Side-chain swaps in an antibody against a DUF493 domain protein

An arginine on a loop of the target, a DUF493 domain-containing protein from Bacteroidota, lay where the heavy and light chains of an antibody Fv met. Binding effects and structures described here were all computed, and none was measured.

Target sequence: MGYTSSESDSFKSQQIEFPVSYVLKVILDTSSCSEAPESDIAEILKGLDLRFGKFTSKASNKNNFVSYSIPVTLQFAEQMQLMYERLKSLPGIKLAI

Starting design: VH: QVQLQQPGTELVKPGASVKLSCKASGYQFTILSSHWVKQRPGQGLEWIGHILPLFGKANYNEKFKRMATLTVDKSSSTAYMQLSSLTSEDSAVYYCARSDFEFGSIMIYWGQGTSVTVSS VL: EIQMTQTTSSLSASLGDRVTISCRASQDVRTMINWYQQKPDGTVKLLIYYAPSLDSGVPSRFSGSGSGTDYSLTISNLEQEDIATYFCQQTFNLPDTFGGGTKLEIK

Here is the predicted structure of the unmutated complex.
Amino acid sequence: MGYTSSESDSFKSQQIEFPVSYVLKVILDTSSCSEAPESDIAEILKGLDLRFGKFTSKASNKNNFVSYSIPVTLQFAEQMQLMYERLKSLPGIKLAI
Amino acid sequence: QVQLQQPGTELVKPGASVKLSCKASGYQFTILSSHWVKQRPGQGLEWIGHILPLFGKANYNEKFKRMATLTVDKSSSTAYMQLSSLTSEDSAVYYCARSDFEFGSIMIYWGQGTSVTVSS
Amino acid sequence: EIQMTQTTSSLSASLGDRVTISCRASQDVRTMINWYQQKPDGTVKLLIYYAPSLDSGVPSRFSGSGSGTDYSLTISNLEQEDIATYFCQQTFNLPDTFGGGTKLEIK
């Protein structure tokens, strides 16, 4: 985890410009996630007043993991920071990117 | 049940400012975002911006960023938009719209609009 | 910003007809498309959200479909009260943008 340097172009190249829209991926271990992981994710997103679209999901070949894909729009850096902090606390969480 | 109340008309001189209001009444709940939309006579809808009450921050369409300022008074359930340095190009109907808790980006509740006329 | 195009600016149809209104985005909007009805008196109402989802209380003769960049609103069994202008809107990428609208008239 690093911070921007002194140059204007270097400063911008190390920071995300908001608003940013992308597809969030959340990977959960199916043996340790909650009974309603989509609902858990949705409650985090709603609680941060951010925009999100329809969830899609895909299970791994052996059904050990499930990956959720959610279109999101993050409007401020604080919103992004809080989202990832709260996602890290989900039961069964493996990765959120 | 939820109603958004906007004044019907505002008459403004060129170069002046106007502050438009949008008051929610009926069933009260946390409102995730308040949106403002412009429509010139015979034209389509144009998104001005929205304000997120949780963060007290607004996002603006760049086209309106220099003239529009969005605020919310939570105690009165009222959203405001101030428009400054008005010209005849700004004569339009201005709608407010609000989301509910489940879907913050969807404009579920609409006001009837305020007709702003800028005349010399 | 994402441009939304409704190539048909107006159309006429008869009562009972099936009507389809098209909307194209300049890039993938991840099905984050809403449809609004504006009555002649200026009243605006949400019909469809996130491509196919019908808002509460909207008649089932309205339906939405599409993915990627191409979306549509269908009205089956057209009724007199459906005289209105219909707008699509994307909410994936700020600023929110509307299509130019499609005015529907009944013959």
């Amino acid at each position: 985890m690093g911070y921007t340097s002194s140059e204007s172009d270097s400063f911008k190249s190390q920071q995300i410009e908001f608003p940013v829209s992308y597809v969030l991926k959340v990977i959960l271990d199916t043996s340790s996630c909650s009974e309603a992981p989509e609902s858990d994710i949705a409650e985090i997103l709603k609680g941060l007043d951010l925009r999100f679209g329809k969830f899609t999901s895909k299970a791994s070949n052996k059904n050990n993991f499930v990956s959720y894909s959610i279109p999101v729009t993050l409007q401020f850096a604080e919103q992004m920071q809080l989202m990832y902090e709260r996602l890290k606390s989900l039961p069964g969480i493996k990765l959120a990117i | 049940q939820v109603q958004l109340q906007q004044p019907g008309t505002e008459l403004v001189k060129p170069g002046a400012s106007v502050k438009l209001s949008c008051k929610a009444s009926g069933y009260q709940f946390t409102i995730l975002s308040s949106h403002w939309v412009k429509q010139r006579p015979g034209q389509g809808l144009e998104w001005i911006g929205h304000i997120l009450p949780l963060f007290g921050k607004a996002n603006y369409n760049e086209k309106f960023k220099r003239m529009a300022t969005l605020t919310v008074d939570k105690s009165s359930s009222t959203a405001y938009m101030q428009l400054s340095s008005l010209t005849s190009e700004d004569s339009a109907v201005y709608y407010c719209a609000r989301s509910d808790f489940e879907f913050g980006s969807i404009m579920i509740y609409w006001g009837q609009g305020t007709s702003v006329t800028v005349s010399s | 910003e994402i441009q939304m195009t409704q190539t048909t600016s107006s159309l006429s149809a008869s009562l009972g007809d099936r009507v389809t209104i098209s909307c194209r985005a300049s890039q993938d909007v991840r099905t984050m498309i809403n449809w609004y009805q504006q009555k002649p008196d200026g009243t605006v109402k949400l019909l469809i959200y996130y491509a196919p989802s019908l808002d509460s209380g909207v008649p089932s003769r309205f339906s939405g479909s599409g993915s990627g960049t191409d979306y549509s609103l269908t009205i089956s069994n057209l009724e007199q009260e459906d005289i209105a202008t219909y707008f699509c809107q994307q909410t994936f990428n700020l600023p929110d943008t509307f299509g130019g609208g499609t005015k529907l008239e009944i013959k």

Numbering runs sequentially along each chain. The target's Arg51 formed a salt bridge with light-chain Asp96 and hydrogen bonds with heavy-chain His50 and the backbone of light-chain Thr91. On one side, heavy-chain CDR-H2 covered the target's Leu48, Phe76 and neighbouring residues. On the other, the light chain met the target strands bearing Ser21, Val23, Pro71 and Thr73. Each design was built from the best design so far and compared with it.

1. Arginine in place of heavy-chain Leu32, with lysine in place of light-chain Leu94, was predicted to be strongly affinity-reducing. No reliable pose emerged. Leu32, in CDR-H1, had lacked a steady contact, whereas Leu94, in CDR-L3, had rested against the target's Pro19, Thr73 and Gln75. Burying a charge there may have been costly, though either swap could have been responsible.

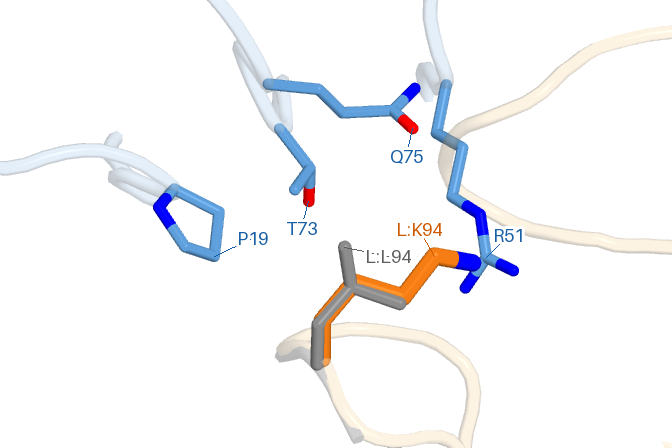
Lysine in place of light-chain Leu94, overlaid on the earlier pose near the target's Pro19, Thr73 and Gln75, with the old side chain gray, the new one orange and target residues blue. Dashes in these pictures mark polar contacts in a single prediction; the text counts only contacts that most of the models share.

2. With isoleucine in place of heavy-chain Leu54, glycine for heavy-chain Ser105, leucine for light-chain Tyr50 and arginine for light-chain Phe92, predicted affinity went down. Ile54 gave up leucine's contact with the target's Leu48, and Leu50 could not supply tyrosine's hydrogen bond to the target's Phe52 backbone. Gly105 traded contact with the target's Arg51 for a backbone bond to its Asp49. Arg92 preserved the bonds to the target's Ser21 and Thr73, which came from the backbone.

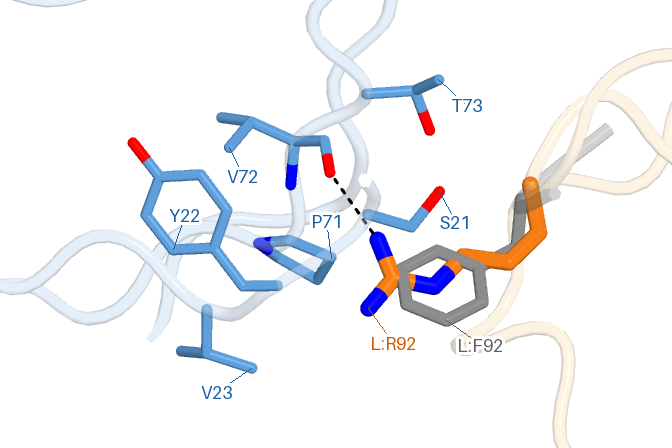
Arginine in place of light-chain Phe92, beside the target's Ser21, Pro71, Val72 and Thr73.

3. Tyrosine in place of heavy-chain Leu52, proline for heavy-chain Phe55, leucine for light-chain Thr91 and glycine for light-chain Asp96 made modelled binding deteriorate sharply. The complex could not be placed with confidence. Proline removed the ring that had covered the target's Leu48, Phe76, Glu78 and Gln79, and glycine removed the countercharge to its Arg51. Either loss could plausibly have outweighed the other swaps.

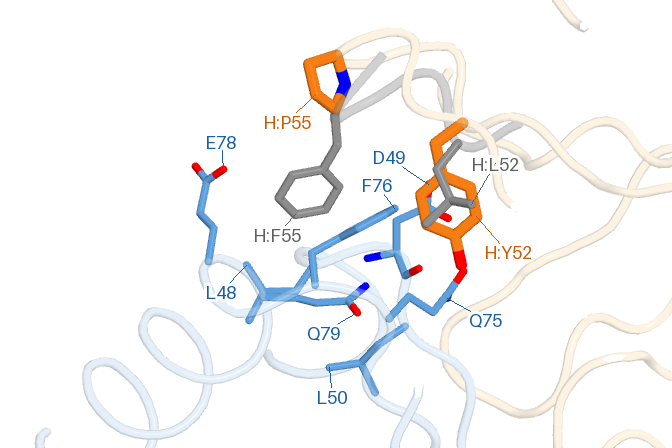
Proline and tyrosine in place of heavy-chain Phe55 and Leu52, overlaid on the earlier pose near the target's Leu48, Asp49 and Phe76.

4. Arginine in place of heavy-chain Leu32, with glutamine for light-chain Phe92, gave what was likely a far poorer binder. Its pose was uncertain. Phe92 had lain against the target's Ser21 and Pro71, but this design shared heavy-chain Arg32 with the first, so suspicion also fell on that swap.

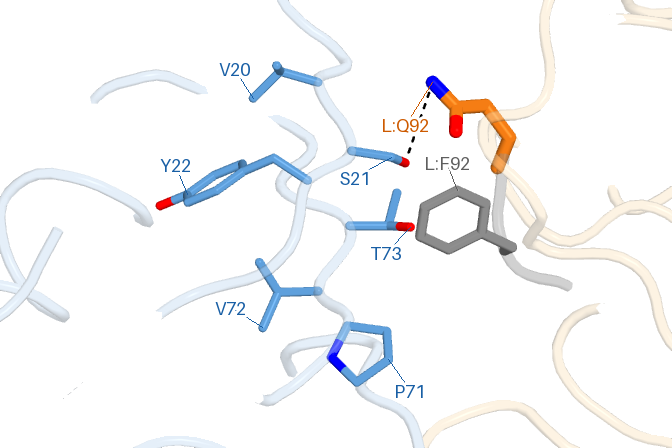
Glutamine in place of light-chain Phe92, with the target's Ser21, Tyr22, Pro71 and Thr73.

5. Isoleucine in place of heavy-chain Leu32, aspartate for heavy-chain Ser33 and arginine for heavy-chain Phe55 were together predicted to reduce affinity greatly. Again no dependable pose was found. Ser33 had grazed the target's Asp49, so an aspartate there may have been repelled. Arg55 also put a charge where an aromatic ring had met the target's Leu48 and Phe76.

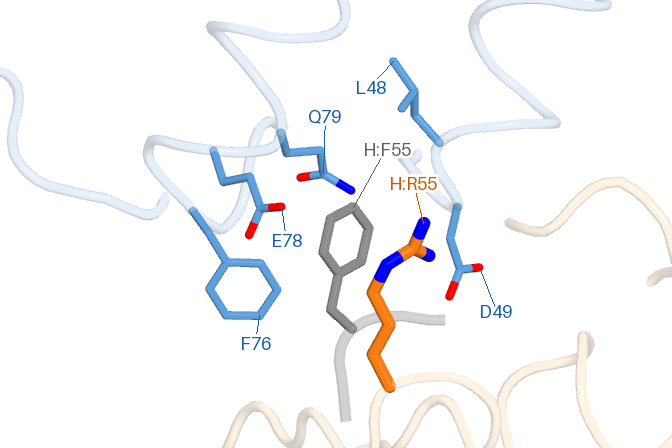
Arginine in place of heavy-chain Phe55, overlaid on the earlier pose near the target's Leu48, Phe76 and Glu78.

6. With valine in place of heavy-chain Phe101 and histidine for light-chain Asn93, predicted affinity went up. Val101, in CDR-H3, only brushed the target's Lys46, against which phenylalanine had packed, and His93 lost asparagine's hydrogen bond to the target's Ser21. Light-chain Phe92 newly reached the target's Tyr22, but the contacts did not readily explain the gain. Both swaps were carried forward.

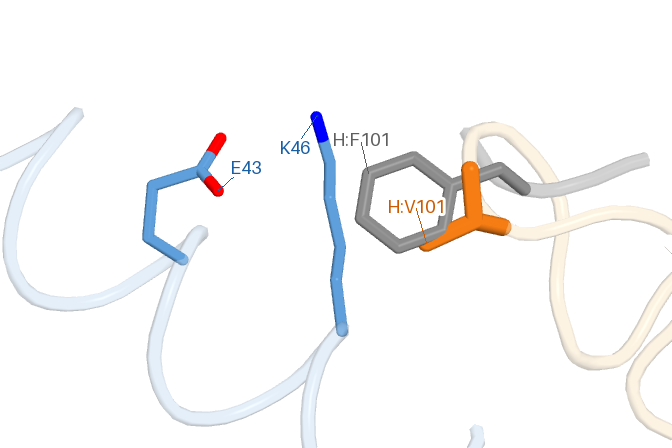
Valine in place of heavy-chain Phe101, near the target's Glu43 and Lys46.

7. Tyrosines in place of heavy-chain Leu32 and Phe55, arginine for heavy-chain Lys57 and methionine for light-chain His93 weakened modelled binding relative to the best design so far. Tyr55 added a hydrogen bond to the target's Leu48 backbone, Arg57 kept lysine's salt bridge to the target's Glu78, and Met93 remained peripheral. Tyr32, however, lost the contact that leucine had by then made with the target's Asp49, a possible cause.

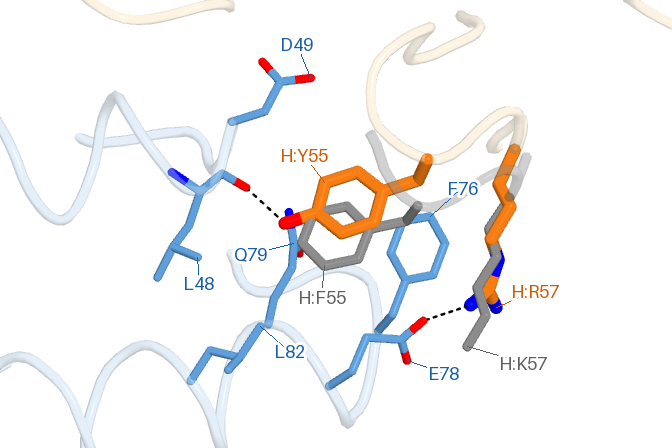
Tyrosine and arginine in place of heavy-chain Phe55 and Lys57, near the target's Leu48, Phe76 and Glu78.

8. Arginine in place of heavy-chain Lys57, glycine for heavy-chain Ser105, tyrosine for light-chain Arg30 and methionine for light-chain His93 yielded a binder expected to be better. Tyr30, in CDR-L1, covered the target's Val23 and Pro71 as arginine had, and a ring probably suited that nonpolar patch better. Met93 settled against the target's Ser21. Arg57 stayed on the target's Phe76 without the salt bridge, and Gly105 largely withdrew from the target's Arg51. All four swaps were kept, with none individually credited.

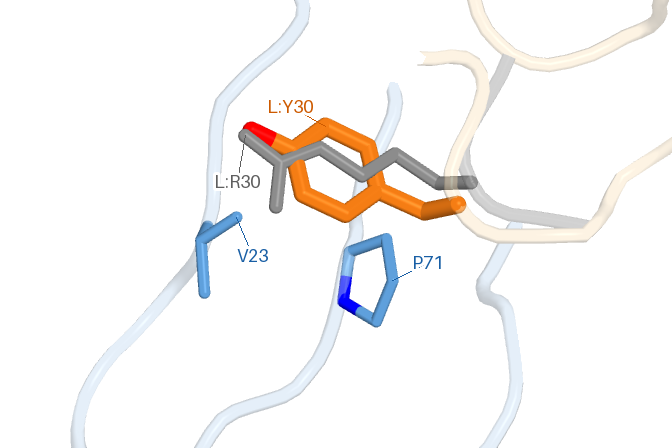
Tyrosine in place of light-chain Arg30, beside the target's Val23 and Pro71.

9. Arginines in place of heavy-chain Pro53 and light-chain Met93 were affinity-neutral in the prediction. Arg53 exchanged proline's packing against the target's Asp49 for a backbone hydrogen bond, with no salt bridge. Arg93 lay against the target's Ser21 much as methionine had, suggesting a tolerant position. Neither was retained.

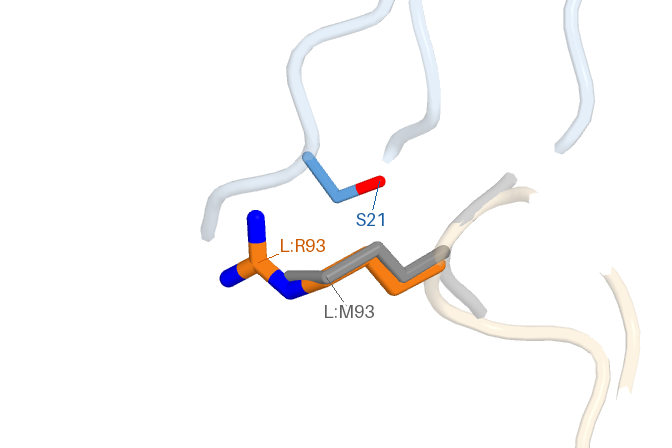
Arginine in place of light-chain Met93, beside the target's Ser21.

10. With phenylalanine in place of light-chain Tyr50 and isoleucine for light-chain Thr91, predicted affinity stayed about the same. Lacking a hydroxyl, Phe50 lost the bond to the target's Phe52 backbone but still covered its Gly53. Ile91 replaced threonine's side-chain bond to the target's Arg51 with packing and a backbone bond. Neither hydroxyl appeared essential, and the swaps were not kept.

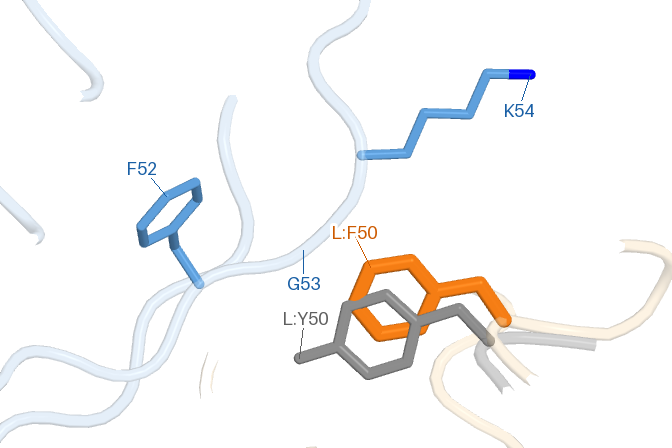
Phenylalanine in place of light-chain Tyr50, near the target's Phe52, Gly53 and Lys54.

11. Tyrosine in place of heavy-chain His50, glutamate for heavy-chain Gly104, and valines for heavy-chain Leu54 and light-chain Leu94 caused computed binding to deteriorate markedly. Tyr50 maintained the bonds to the target's Arg51 and Gln75, and Val54 still met its Asp49. Glu104, however, brought a like charge close to that aspartate, while the shorter Val94 held only the target's Pro19, losing Thr73 and Gln75. Repulsion and lost packing may both have contributed.

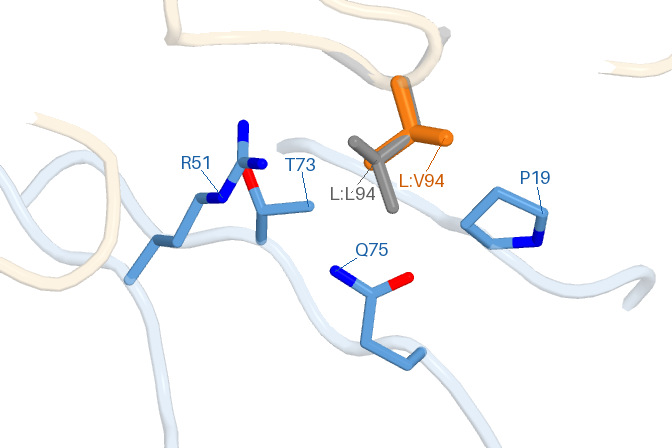
Valine in place of light-chain Leu94, with the target's Pro19, Thr73 and Gln75.

12. Glycine in place of heavy-chain Glu102, with asparagine for light-chain Thr91, was likely on par with the best design so far in binding. Gly102 gave up a salt bridge to the target's Lys46, and Asn91 bonded to the target's Arg51 through its backbone instead of its side chain. The salt bridge thus seemed to be worth little. Neither swap went forward.

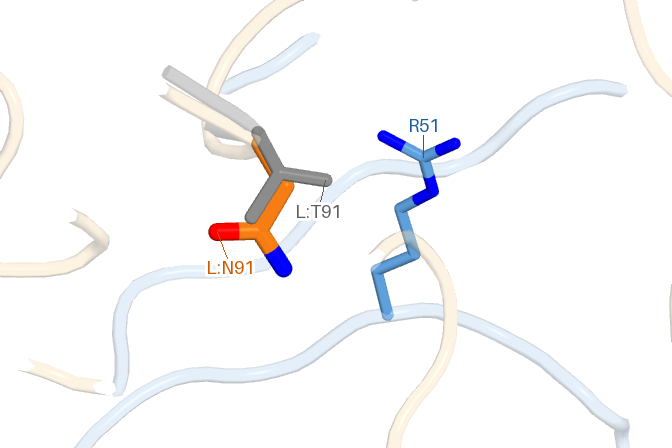
Asparagine in place of light-chain Thr91, beside the target's Arg51.

13. Glycine in place of heavy-chain Leu54, tryptophan for heavy-chain Phe55 and alanine for heavy-chain Glu102 were predicted to be affinity-enhancing. Trp55 kept most of phenylalanine's packing and formed hydrogen bonds with the target's Asp49 and Leu48 backbone. An indole offers both a broad face and a donor, which may have suited this partly polar patch. Gly54 shed most of leucine's contacts, perhaps making room, and Ala102 touched the target's Lys46 without a salt bridge. The three were carried forward together.

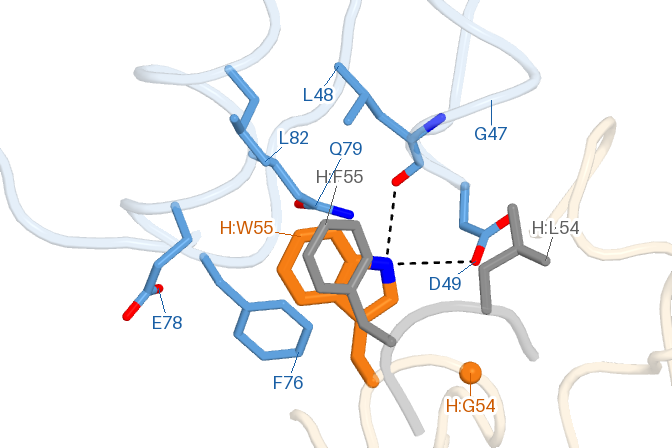
Tryptophan and glycine in place of heavy-chain Phe55 and Leu54, near the target's Leu48, Asp49, Phe76 and Gln79.

14. With tryptophans in place of heavy-chain Gly104 and light-chain Met32, predicted affinity fell. Trp104 bonded to the target's Phe52 backbone, while light-chain Tyr50 lost its own bond there. Trp32 spread beyond methionine's contacts with the target's Phe52 and Gly53 to Arg51 and the Pro71 strand. Heavy-chain Val101 and Ala102 lost their packing, suggesting that the added bulk displaced neighbours.

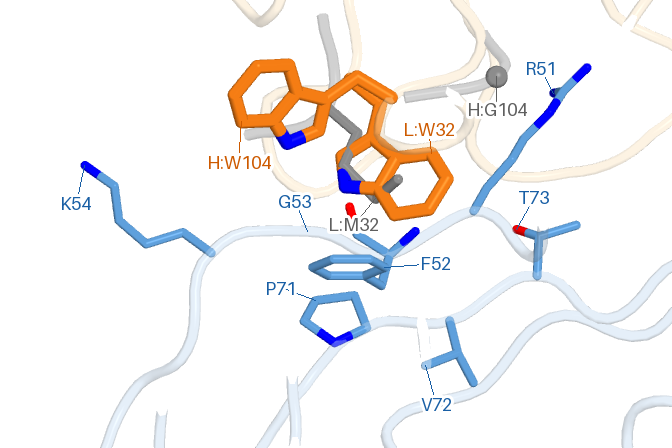
Tryptophans in place of light-chain Met32 and heavy-chain Gly104, near the target's Arg51, Phe52 and Pro71.

15. Glycine in place of heavy-chain Ala58, with phenylalanine for light-chain Tyr30, left modelled binding steady. Position 58 stayed at the fringe of the target's Phe76, and Phe30 covered the target's Val23 and Pro71 as tyrosine had. The hydroxyl therefore seemed dispensable. The best design so far was unchanged.

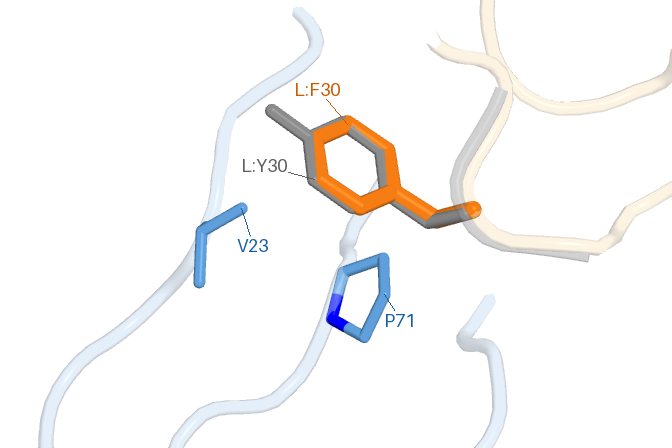
Phenylalanine in place of light-chain Tyr30, beside the target's Val23 and Pro71.

16. Arginine in place of heavy-chain His35, tyrosine for heavy-chain Arg57 and threonine for light-chain Leu94 produced a binder expected to be much poorer. Arg35 set a positive charge near the target's Arg51, which lost its bond to heavy-chain His50. Tyr57 bonded to the target's Gln75 backbone but forfeited the salt bridge to its Glu78, present again in the best design so far. Thr94, like valine earlier, fell short of the target's Thr73. Repulsion was a plausible cause, though not an isolated one.

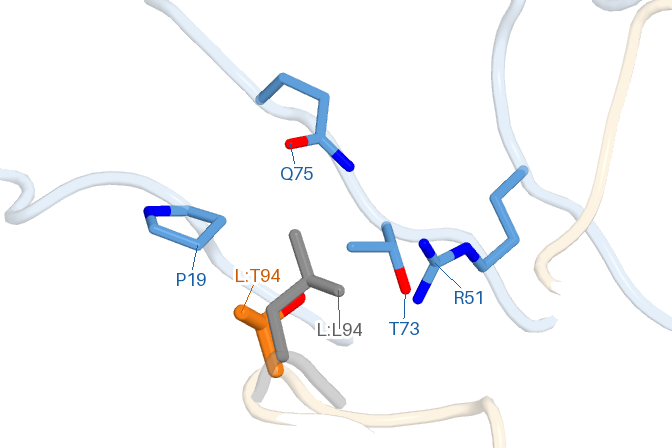
Threonine in place of light-chain Leu94, with the target's Pro19, Arg51 and Thr73.

17. Phenylalanine in place of heavy-chain Asn59, methionine for heavy-chain Phe103 and asparagine for light-chain Tyr50 were predicted to be affinity-neutral. Phe59 kept the target's Gln75 and traded its Phe76 for Pro19. Met103 lost only a glancing contact, whereas Asn50 abandoned the target's Phe52 and Gly53. New packing may have offset the losses, and the swaps were not retained.

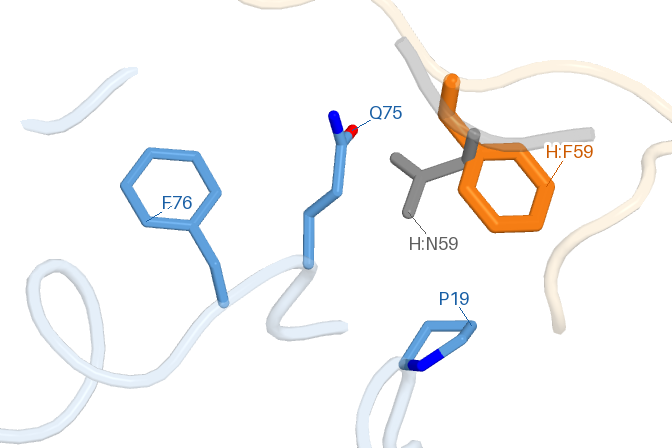
Phenylalanine in place of heavy-chain Asn59, near the target's Pro19, Gln75 and Phe76.

Design 13 was the best overall, with a confidently modelled interface and predicted binding far better than at the start. It carried heavy-chain Gly54, Trp55, Arg57, Val101, Ala102 and Gly105, and light-chain Tyr30 and Met93.

Final design: VH: QVQLQQPGTELVKPGASVKLSCKASGYQFTILSSHWVKQRPGQGLEWIGHILPGWGRANYNEKFKRMATLTVDKSSSTAYMQLSSLTSEDSAVYYCARSDVAFGGIMIYWGQGTSVTVSS VL: EIQMTQTTSSLSASLGDRVTISCRASQDVYTMINWYQQKPDGTVKLLIYYAPSLDSGVPSRFSGSGSGTDYSLTISNLEQEDIATYFCQQTFMLPDTFGGGTKLEIK

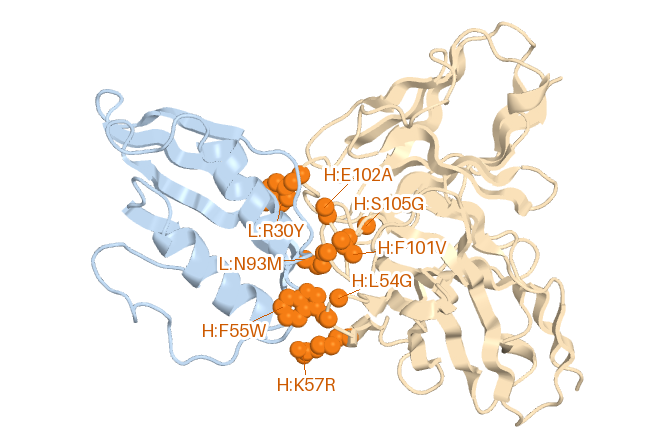
The final complex, with the target pale blue, the binder pale orange and side chains differing from the start as orange spheres.

The predictions favored a binder that met the target's Arg51 with an acid at light-chain 96 and hydrogen-bonding partners such as heavy-chain His50. They favored aromatic rings on either side: tryptophan at heavy-chain 55 over the target's Leu48, Asp49 and Phe76, and tyrosine or phenylalanine at light-chain 30 over its Val23 and Pro71. In CDR-L3, Phe92 bonded through its backbone to the target's Ser21 and Thr73, and Leu94 spanned its Pro19 and Thr73. Heavy-chain Arg57 supplied a long, basic side chain beside the target's Phe76 and Glu78, while small residues served at heavy-chain 54, 101, 102 and 105.

The predictions argued against extra positive charge near the target's Arg51, acids near its Asp49, and added bulk at heavy-chain 104 and light-chain 32. Every design that replaced heavy-chain Leu32 or light-chain Leu94 also fared worse. Because swaps always came in groups, each of these preferences remained an inference.